Student: The target is a putative antibiotic synthesis protein from Sodalis praecaptivus, possibly just one domain of it, and the binder is a nanobody.

Target: MTADYIRKLIYKIACDTTGEAVEMINASGRLTIPARDAIEFMVRLEALLDCSLGWTRYQPLTISVDELTDIVHRAYHARASAGKAFFSYHP

Starting nanobody: QVQLVESGGGLVQAGGSLRLSCAASGFTVSNYAIAWYRQAPGKEREWVAAIDGKNGYTKYADSVKGRFTISRDNAKNTVYLQMNSLKPEDTAVYYCYVSKERSYWGQGTQVTVSA

Computed backbone of the complex, before any changes:
């Protein structure tokens, strides 16, 4: 799975979850997922990519699309049986 | 060993109700987000509902909001999907899902809603 494909999936899930237009995400280069949407976003992303980002509770997510794409791309290709990175995001 | 076992599916008339159960072993449900997915014949698997780990926050797909309720019983290590006002378009195999070090899926339980 390529980074470009992962980026497209992130956009799709973010738009589905928040109702925000792709063009608005493109203009800012950043994702802003309010706390109410965060569980859907993370669950759908992890299920689709068959990778865990260590998400165990919802919280607001604000992150650049490029940074999240890199994190997911590395996690996807590093699916080791032990020790997954937990990502803690502040509002 | 992580296992998810769904039960409670069946045949029900439109307008009826069912409660699905997802019995979990190998992990504690209150530490993870647990979700229900469904897949109708010839369609892609779709997300239905999720419940957050420790704080219990829930979210639903628009198509089931107001009709379905996800809940959990931590003592039984079990997650539920209460499905009310069922419609024929709710006919699908329902899967329980958790993400730990990787994705885990149950085997699924069939729900069939007749007109």
């Amino acid at each position: 799975m390529t980074a470009d494909y992962i980026r497209k999936l992130i956009y799709k899930i973010a738009c589905d979850t928040t109702g925000e237009a792709v063009e608005m995400i493109n203009a800012s280069g950043r994702l802003t997922i309010p706390a109410r949407d965060a569980i859907e976003f993370m669950v759908r992303l992890e299920a689709l990519l068959d990778c865990s980002l260590g998400w165990t509770r919802y919280q607001p997510l604000t992150i650049s699309v490029d940074e999240l794409t890199d994190i997911v791309h590395r996690a996807y290709h590093a699916r080791a049986s032990a020790g997954k990175a937990f990502f803690s995001y502040h509002p | 060993q992580v296992q998810l076992v769904e039960s409670g599916g069946g045949l029900v008339q439109a307008g009826g109700s069912l409660r699905l159960s997802c019995a979990a072993s190998g992990f504690t449900v209150s530490n993870y987000a647990i979700a229900w997915y469904r897949q109708a014949p010839g369609k892609e698997r779709e997300w239905v509902a999720a419940i957050d780990g420790k704080n219990g926050y829930t979210k639903y797909a628009d198509s089931v909001k107001g009709r379905f309720t996800i809940s959990r019983d931590n003592a039984k290590n079990t997650v539920y999907l209460q499905m009310n006002s069922l419609k024929p378009e709710d006919t699908a195999v329902y899967y329980c899902y958790v993400s730990k070090e990787r994705s885990y899926w149950g085997q699924g339980t069939q729900v069939t809603v007749s007109a």

Where is the site?

Tutor: It centres on a helical stretch of the target, R36 to A47, and the following loop residues, D50 to Y58. Numbering is sequential along each chain, with no antibody scheme. All structures and binding effects here are computed, and only experiments could confirm them.

Student: The binder's A35 in CDR1 grazes target V43, and its S103 in CDR3 hydrogen-bonds to target D50 and the E46 backbone. After A35M/S103K, how well does it bind?

Tutor: Probably less well than the starting design, which remains our baseline. No reliable pose emerges. Either longer side chain might crowd the interface, but their effects can't be separated.

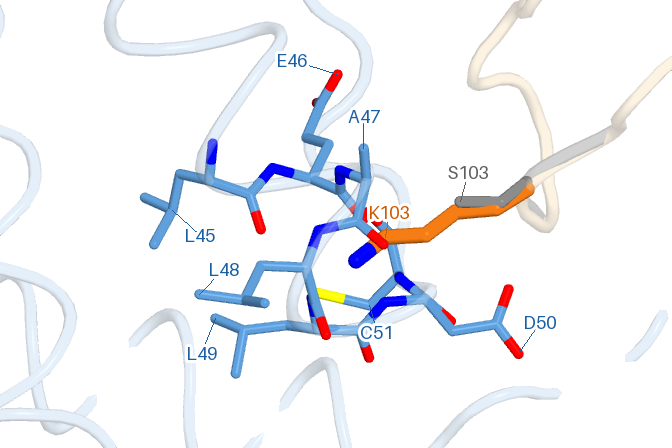
S103K overlaid on the earlier pose near target E46 and D50, with the old side chain gray, the new one orange and target residues blue. In every panel, a dashed line is a polar contact in that particular model; the text follows the consensus of the predictions, so the two can differ.

Student: Binder S99 in CDR3 touches and hydrogen-bonds to target E46. With S99G, does the binder hold on any differently?

Tutor: Yes, it is predicted to lose hold badly, with no dependable pose. Glycine removes the hydroxyl that suits a carboxylate, and may also loosen the loop.

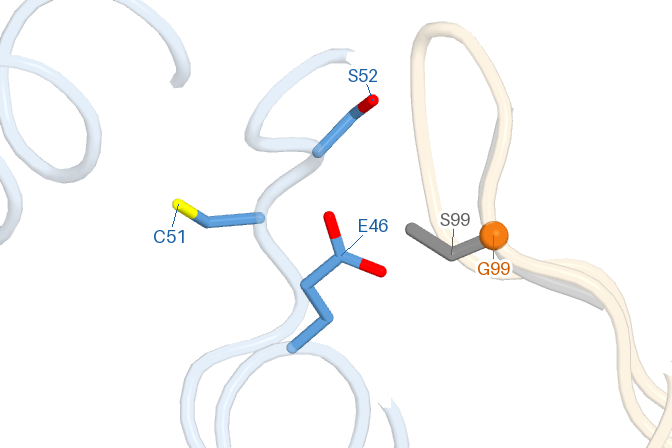
S99G beside target E46, C51 and S52.

Student: Binder N31 in CDR1 has no steady contact, while K100 in CDR3 hydrogen-bonds through its backbone to target S52. How would N31S/K100Q change engagement?

Tutor: It weakens predicted engagement and leaves the pose uncertain. Glutamine could make the same backbone bond, so the contacts don't explain this.

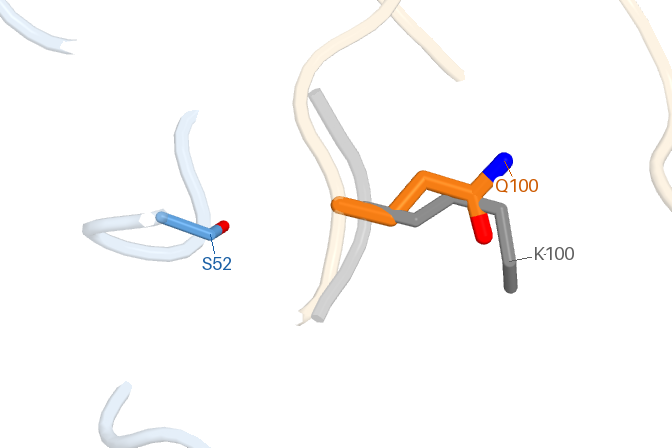
K100Q overlaid on the earlier pose beside target S52.

Student: Binder A33 in CDR1 only brushes target I39 and V43, and Y57 in CDR2 rests against target Y58. How does A33R/Y57L look for binding?

Tutor: Promising: predicted binding improves, and this mutant becomes the baseline. R33 lies against target I39, M42, V43 and Y58, forms a salt bridge with E46, and hydrogen-bonds to Y58 and the W55 backbone. Binder L57 and K59 now touch target R36. Arginine plausibly fills space that alanine left empty, though either mutation could contribute.

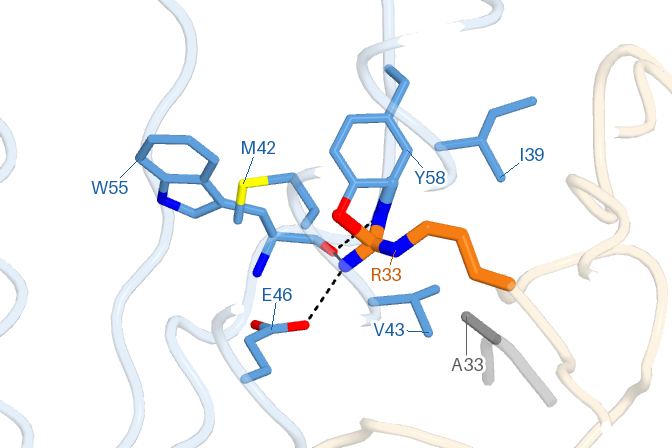
A33R among target I39, M42, V43, E46, W55 and Y58.

Student: Binder N31 still lacks a steady partner. How does N31P alter recognition?

Tutor: Predicted recognition is essentially unchanged, so the baseline stays. Proline finds no partner either, and the loop seems to tolerate its rigidity.

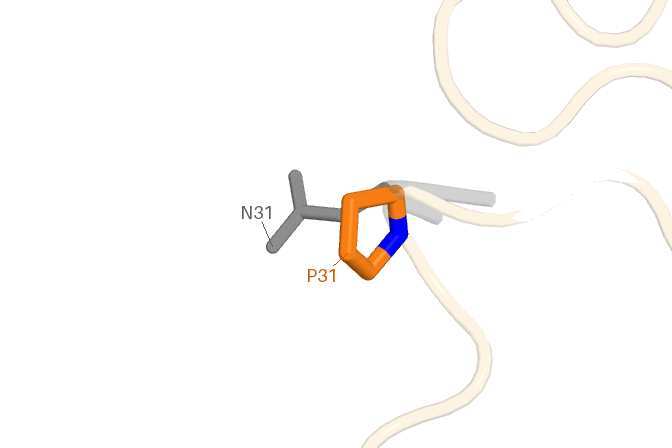
N31P, with no target residue close enough to draw.

Student: And after N31M, at that same unengaged position, how well does it bind?

Tutor: Probably about as well as the baseline. Methionine just grazes target T56, apparently too lightly to matter.

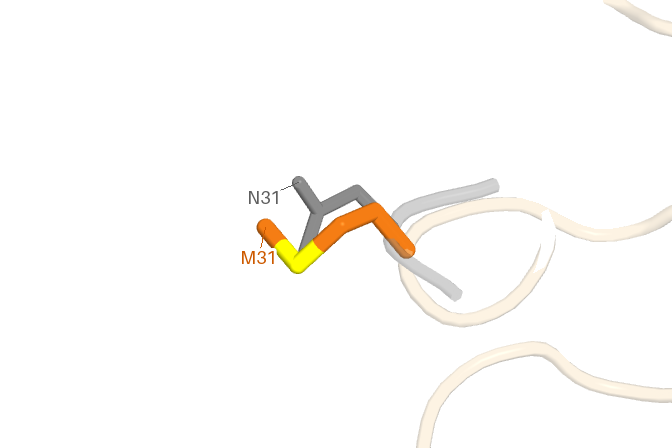
N31M, with no target residue near enough to show.

Student: If we put a charge there with N31R, does the binder hold on any differently?

Tutor: Not really; the prediction is much the same. Arginine makes no lasting contact, and binder L57 slips off target R36. Position 31 seems peripheral, and we keep asparagine.

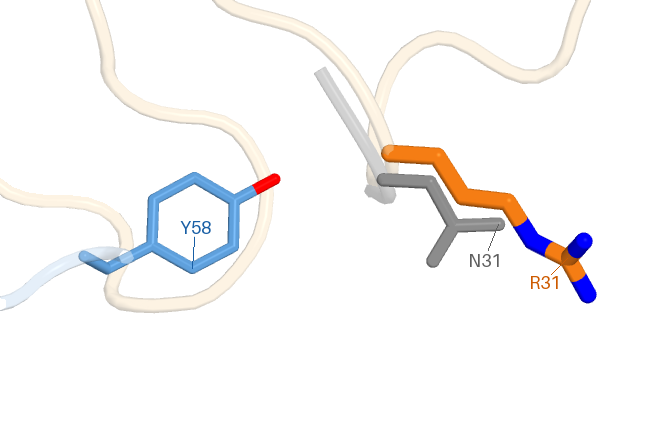
N31R with target Y58.

Student: Binder R33 touches target I39, M42, V43, W55 and Y58 and pairs with E46. How would R33K change engagement?

Tutor: It leaves predicted engagement about unchanged, and arginine stays. Lysine keeps only the packing against I39 and V43. That suggests a long side chain covering this hydrophobic patch matters more than the salt bridge or hydrogen bonds.

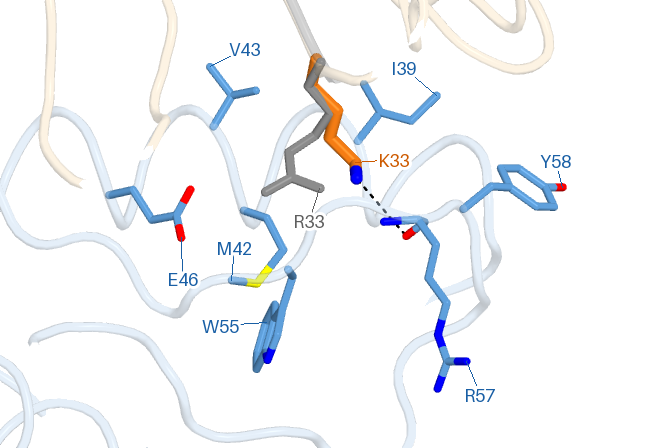
R33K among target I39, M42, V43, E46, W55 and Y58.

Student: In this baseline, binder N55 in CDR2 skims target Y58, and S103 only skims target E46, D50 and C51. How does N55S/S103I look?

Tutor: Promising: modelled binding improves, and both mutations enter the baseline. S55 settles against Y58, and I103 against target D50, C51 and S52. Binder A35 gains packing with target V43, and binder L57 with Y58, while binder Y97 loses its bond to the target A47 backbone and S99 its packing with E46. A closer fit at both ends of the site may explain the gain, but neither mutation is isolated.

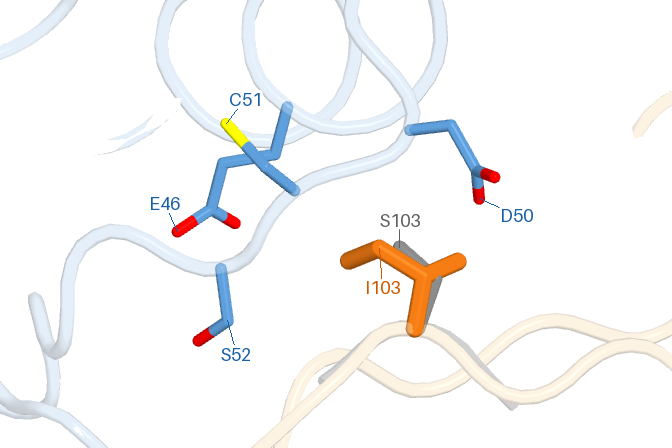
S103I beside target E46, D50, C51 and S52.

Student: Binder A35 now touches target V43. Y97 in CDR3 covers target V43 and A47 and hydrogen-bonds to the V43 backbone. How does A35S/Y97L alter recognition?

Tutor: Predicted recognition worsens sharply, and no convincing pose remains. Serine brings polarity to a hydrophobic spot and leucine removes the aromatic ring, so either could be responsible.

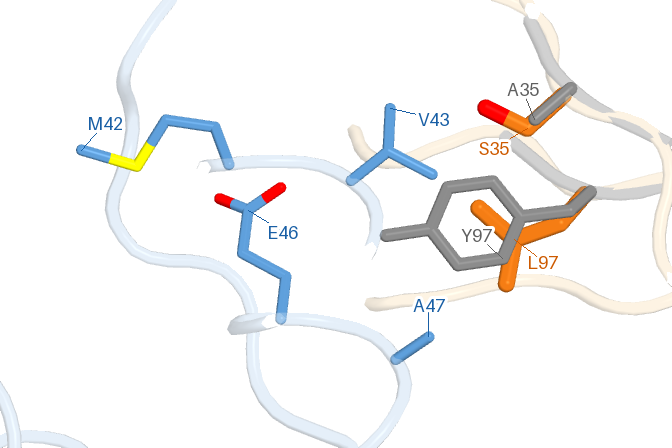
Y97L and A35S overlaid on the earlier pose near target V43 and A47.

Student: Take that same Y97 together with binder E101, which grazes target S52 from CDR3. After Y97N/E101D, how well does it bind?

Tutor: Probably far less well. N97 scarcely reaches target A47, while D101 still grazes S52. Binder W47 gains contact with target V43, but binder R33, D52 and K59 lose contacts with target I39, Y58 and T17, respectively. The missing ring is the likelier cause, though two residues change.

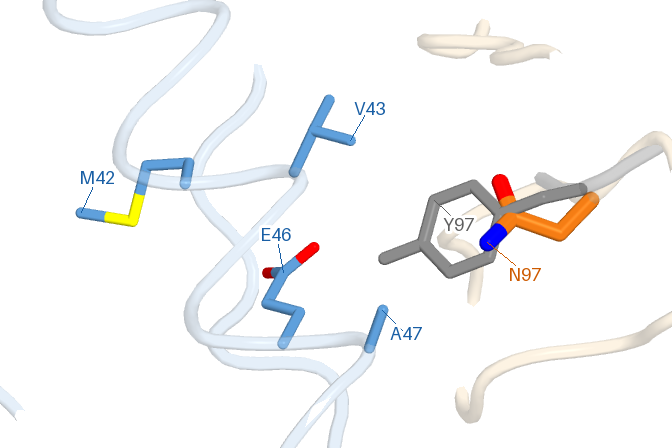
Y97N facing target M42, V43, E46 and A47.

Student: If we swap that tyrosine over V43 and A47 using Y97W, does the binder hold on any differently?

Tutor: Yes, it is predicted to hold on better, and this is the new baseline. W97 spans target V43, E46 and A47, and binder W47 also reaches V43. The tyrosine's hydrogen bond goes, as does binder K59's bond to the target T17 backbone. Broad aromatic coverage of the helix seems to count for more.

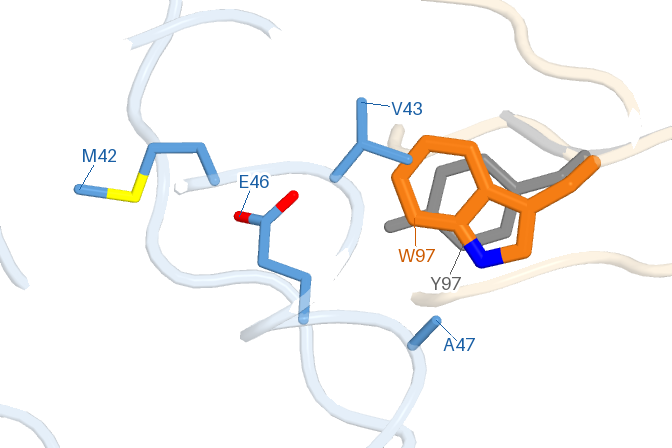
Y97W facing target M42, V43, E46 and A47.

Student: Binder S55 sits against target Y58. How would S55A change engagement?

Tutor: It weakens predicted engagement. Alanine has no steady contact, and a new one between binder Y32 and target T56 doesn't compensate. Serine's hydroxyl may supply the reach, or shape the loop, needed to meet Y58.

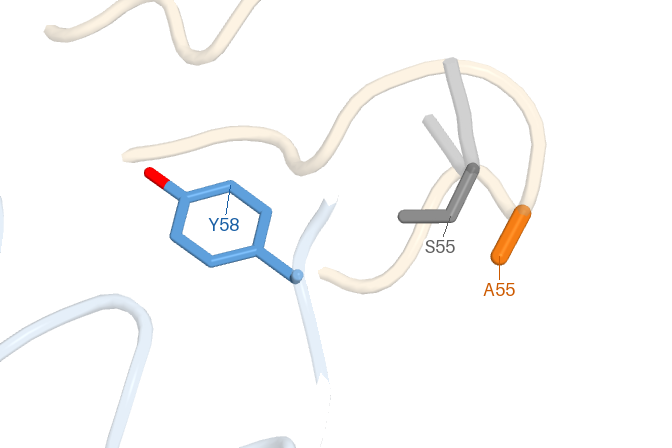
S55A beside target Y58.

Student: Binder D52 in CDR2 lies against target I39 and Y58, and S99 hydrogen-bonds to target E46 and S52. How does D52F/S99L look?

Tutor: Poor; predicted binding deteriorates greatly, without a trustworthy pose. Leucine lacks the hydroxyl, just as glycine did, which might be enough. The bulky phenylalanine could also crowd its neighbours.

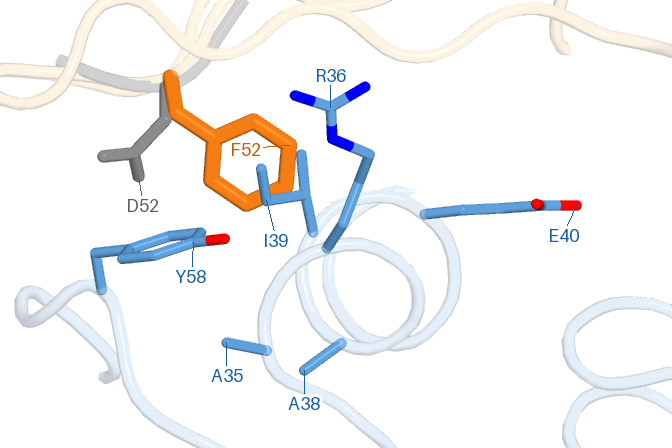
D52F overlaid on the earlier pose near target I39 and Y58.

Student: Binder R102 in CDR3 only brushes target S52, and S55 still meets target Y58. How does S55A/R102H alter recognition?

Tutor: Recognition worsens in the model. H102 brushes S52 as arginine did, and A55 again loses Y58. New contacts from binder Y32 to target T56, and from binder L57 to target A35 and I39, don't rescue it. S55A alone also sets the design back, so it probably explains this.

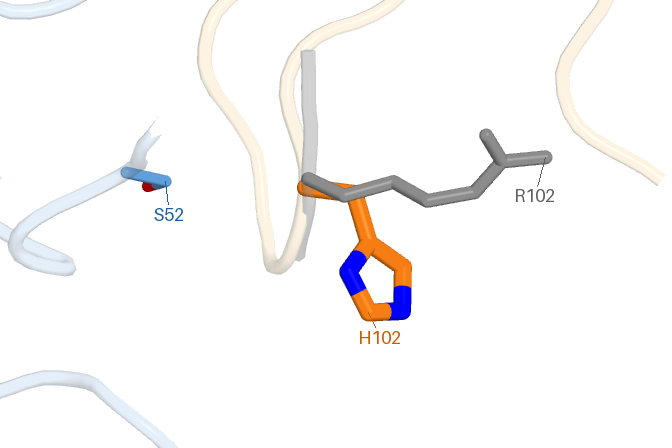
R102H beside target S52.

Student: Binder E101 skims target S52 and G83, while I103 nestles against target E46, D50, C51 and S52. After E101V/I103D, how well does it bind?

Tutor: Probably much less well, and the pose is unresolved. Aspartate would put a negative charge beside two acidic target residues, a plausible cause, though valine may contribute.

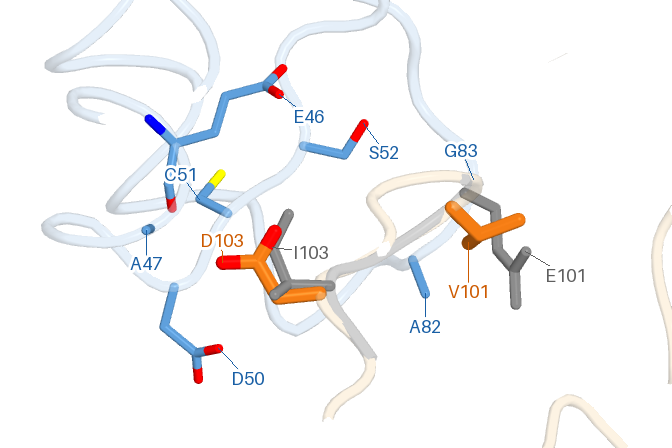
I103D and E101V overlaid on the earlier pose near target E46, D50, S52 and G83.

Student: With I103R, a positive charge replaces that isoleucine beside E46 and D50. Does the binder hold on any differently?

Tutor: Yes, it is expected to lose hold severely, with no reliable pose. Nearby acids don't guarantee a salt bridge. This spot seems to prefer compact nonpolar packing, which also fits the earlier mutant containing lysine here.

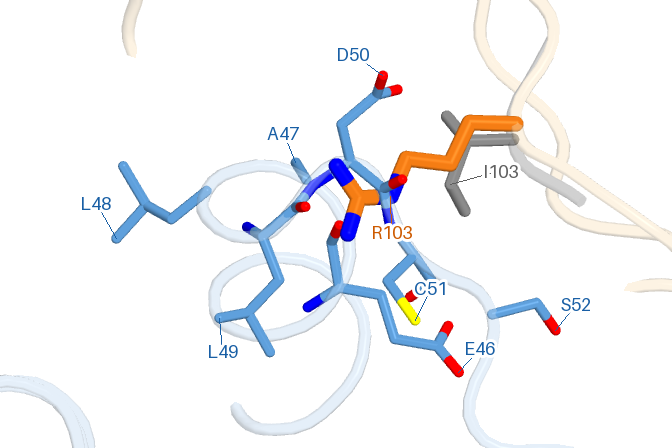
I103R overlaid on the earlier pose near target E46, D50, C51 and S52.

Student: How would S55Y/I103N change engagement, given binder S55's contact with target Y58 and I103's with E46 and the D50 to S52 loop?

Tutor: It greatly weakens predicted engagement. Y55 still touches Y58. N103 hydrogen-bonds to the E46 backbone and touches D50, but gives up C51 and S52. That lost packing is a likely reason, though the larger tyrosine can't be cleared.

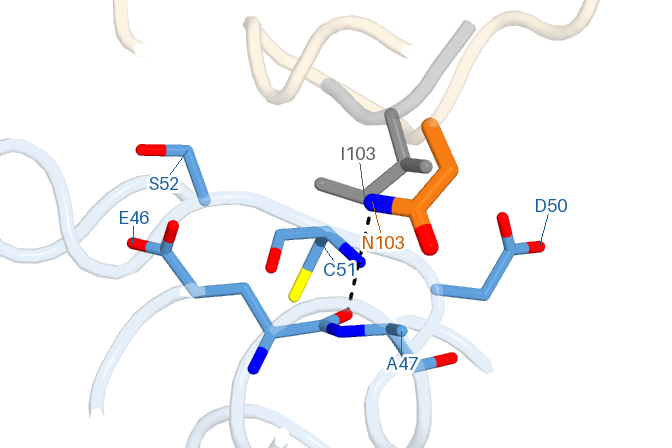
I103N beside target E46, A47, D50, C51 and S52.

Student: Which design comes out best overall?

Tutor: The one carrying A33R/N55S/Y57L/Y97W/S103I. It is predicted to bind far better than the start, and its modelled interface is confident.

Best design: QVQLVESGGGLVQAGGSLRLSCAASGFTVSNYRIAWYRQAPGKEREWVAAIDGKSGLTKYADSVKGRFTISRDNAKNTVYLQMNSLKPEDTAVYYCWVSKERIYWGQGTQVTVSA

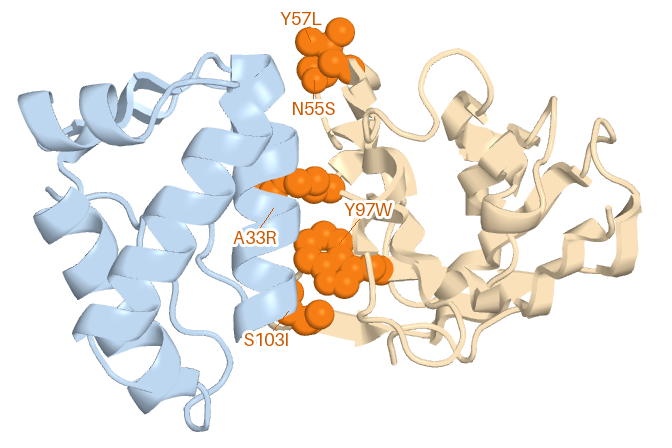
The whole final complex, with the target pale blue, the binder pale orange and side chains that differ from the start as orange spheres.

Student: So what does this target want from a binder?

Tutor: The predictions favor covering the helix's hydrophobic face: target I39, V43 and A47. On the binder, that means a large aromatic at 97, best as tryptophan, and a long arginine or lysine at 33, supported by A35 and the framework's Y37, W47 and W105.

Around that core, they favor binder S99 for hydrogen bonds to target E46 and S52, and isoleucine at 103 against the target's D50 to S52 loop. Binder D52, S55 and L57 meet target Y58. Binder K59 forms salt bridges with target D37 and E40, though no mutant tests it. Position 31 tolerates variety but offers no predicted gain.

The clearest things to avoid are glycine at 99, alanine at 55 and arginine at 103. Paired mutations also caution against losing the ring at 97, or putting lysine, aspartate or asparagine at 103. Overall, the predictions favor close packing and one well-placed hydroxyl over simply matching the target's charges.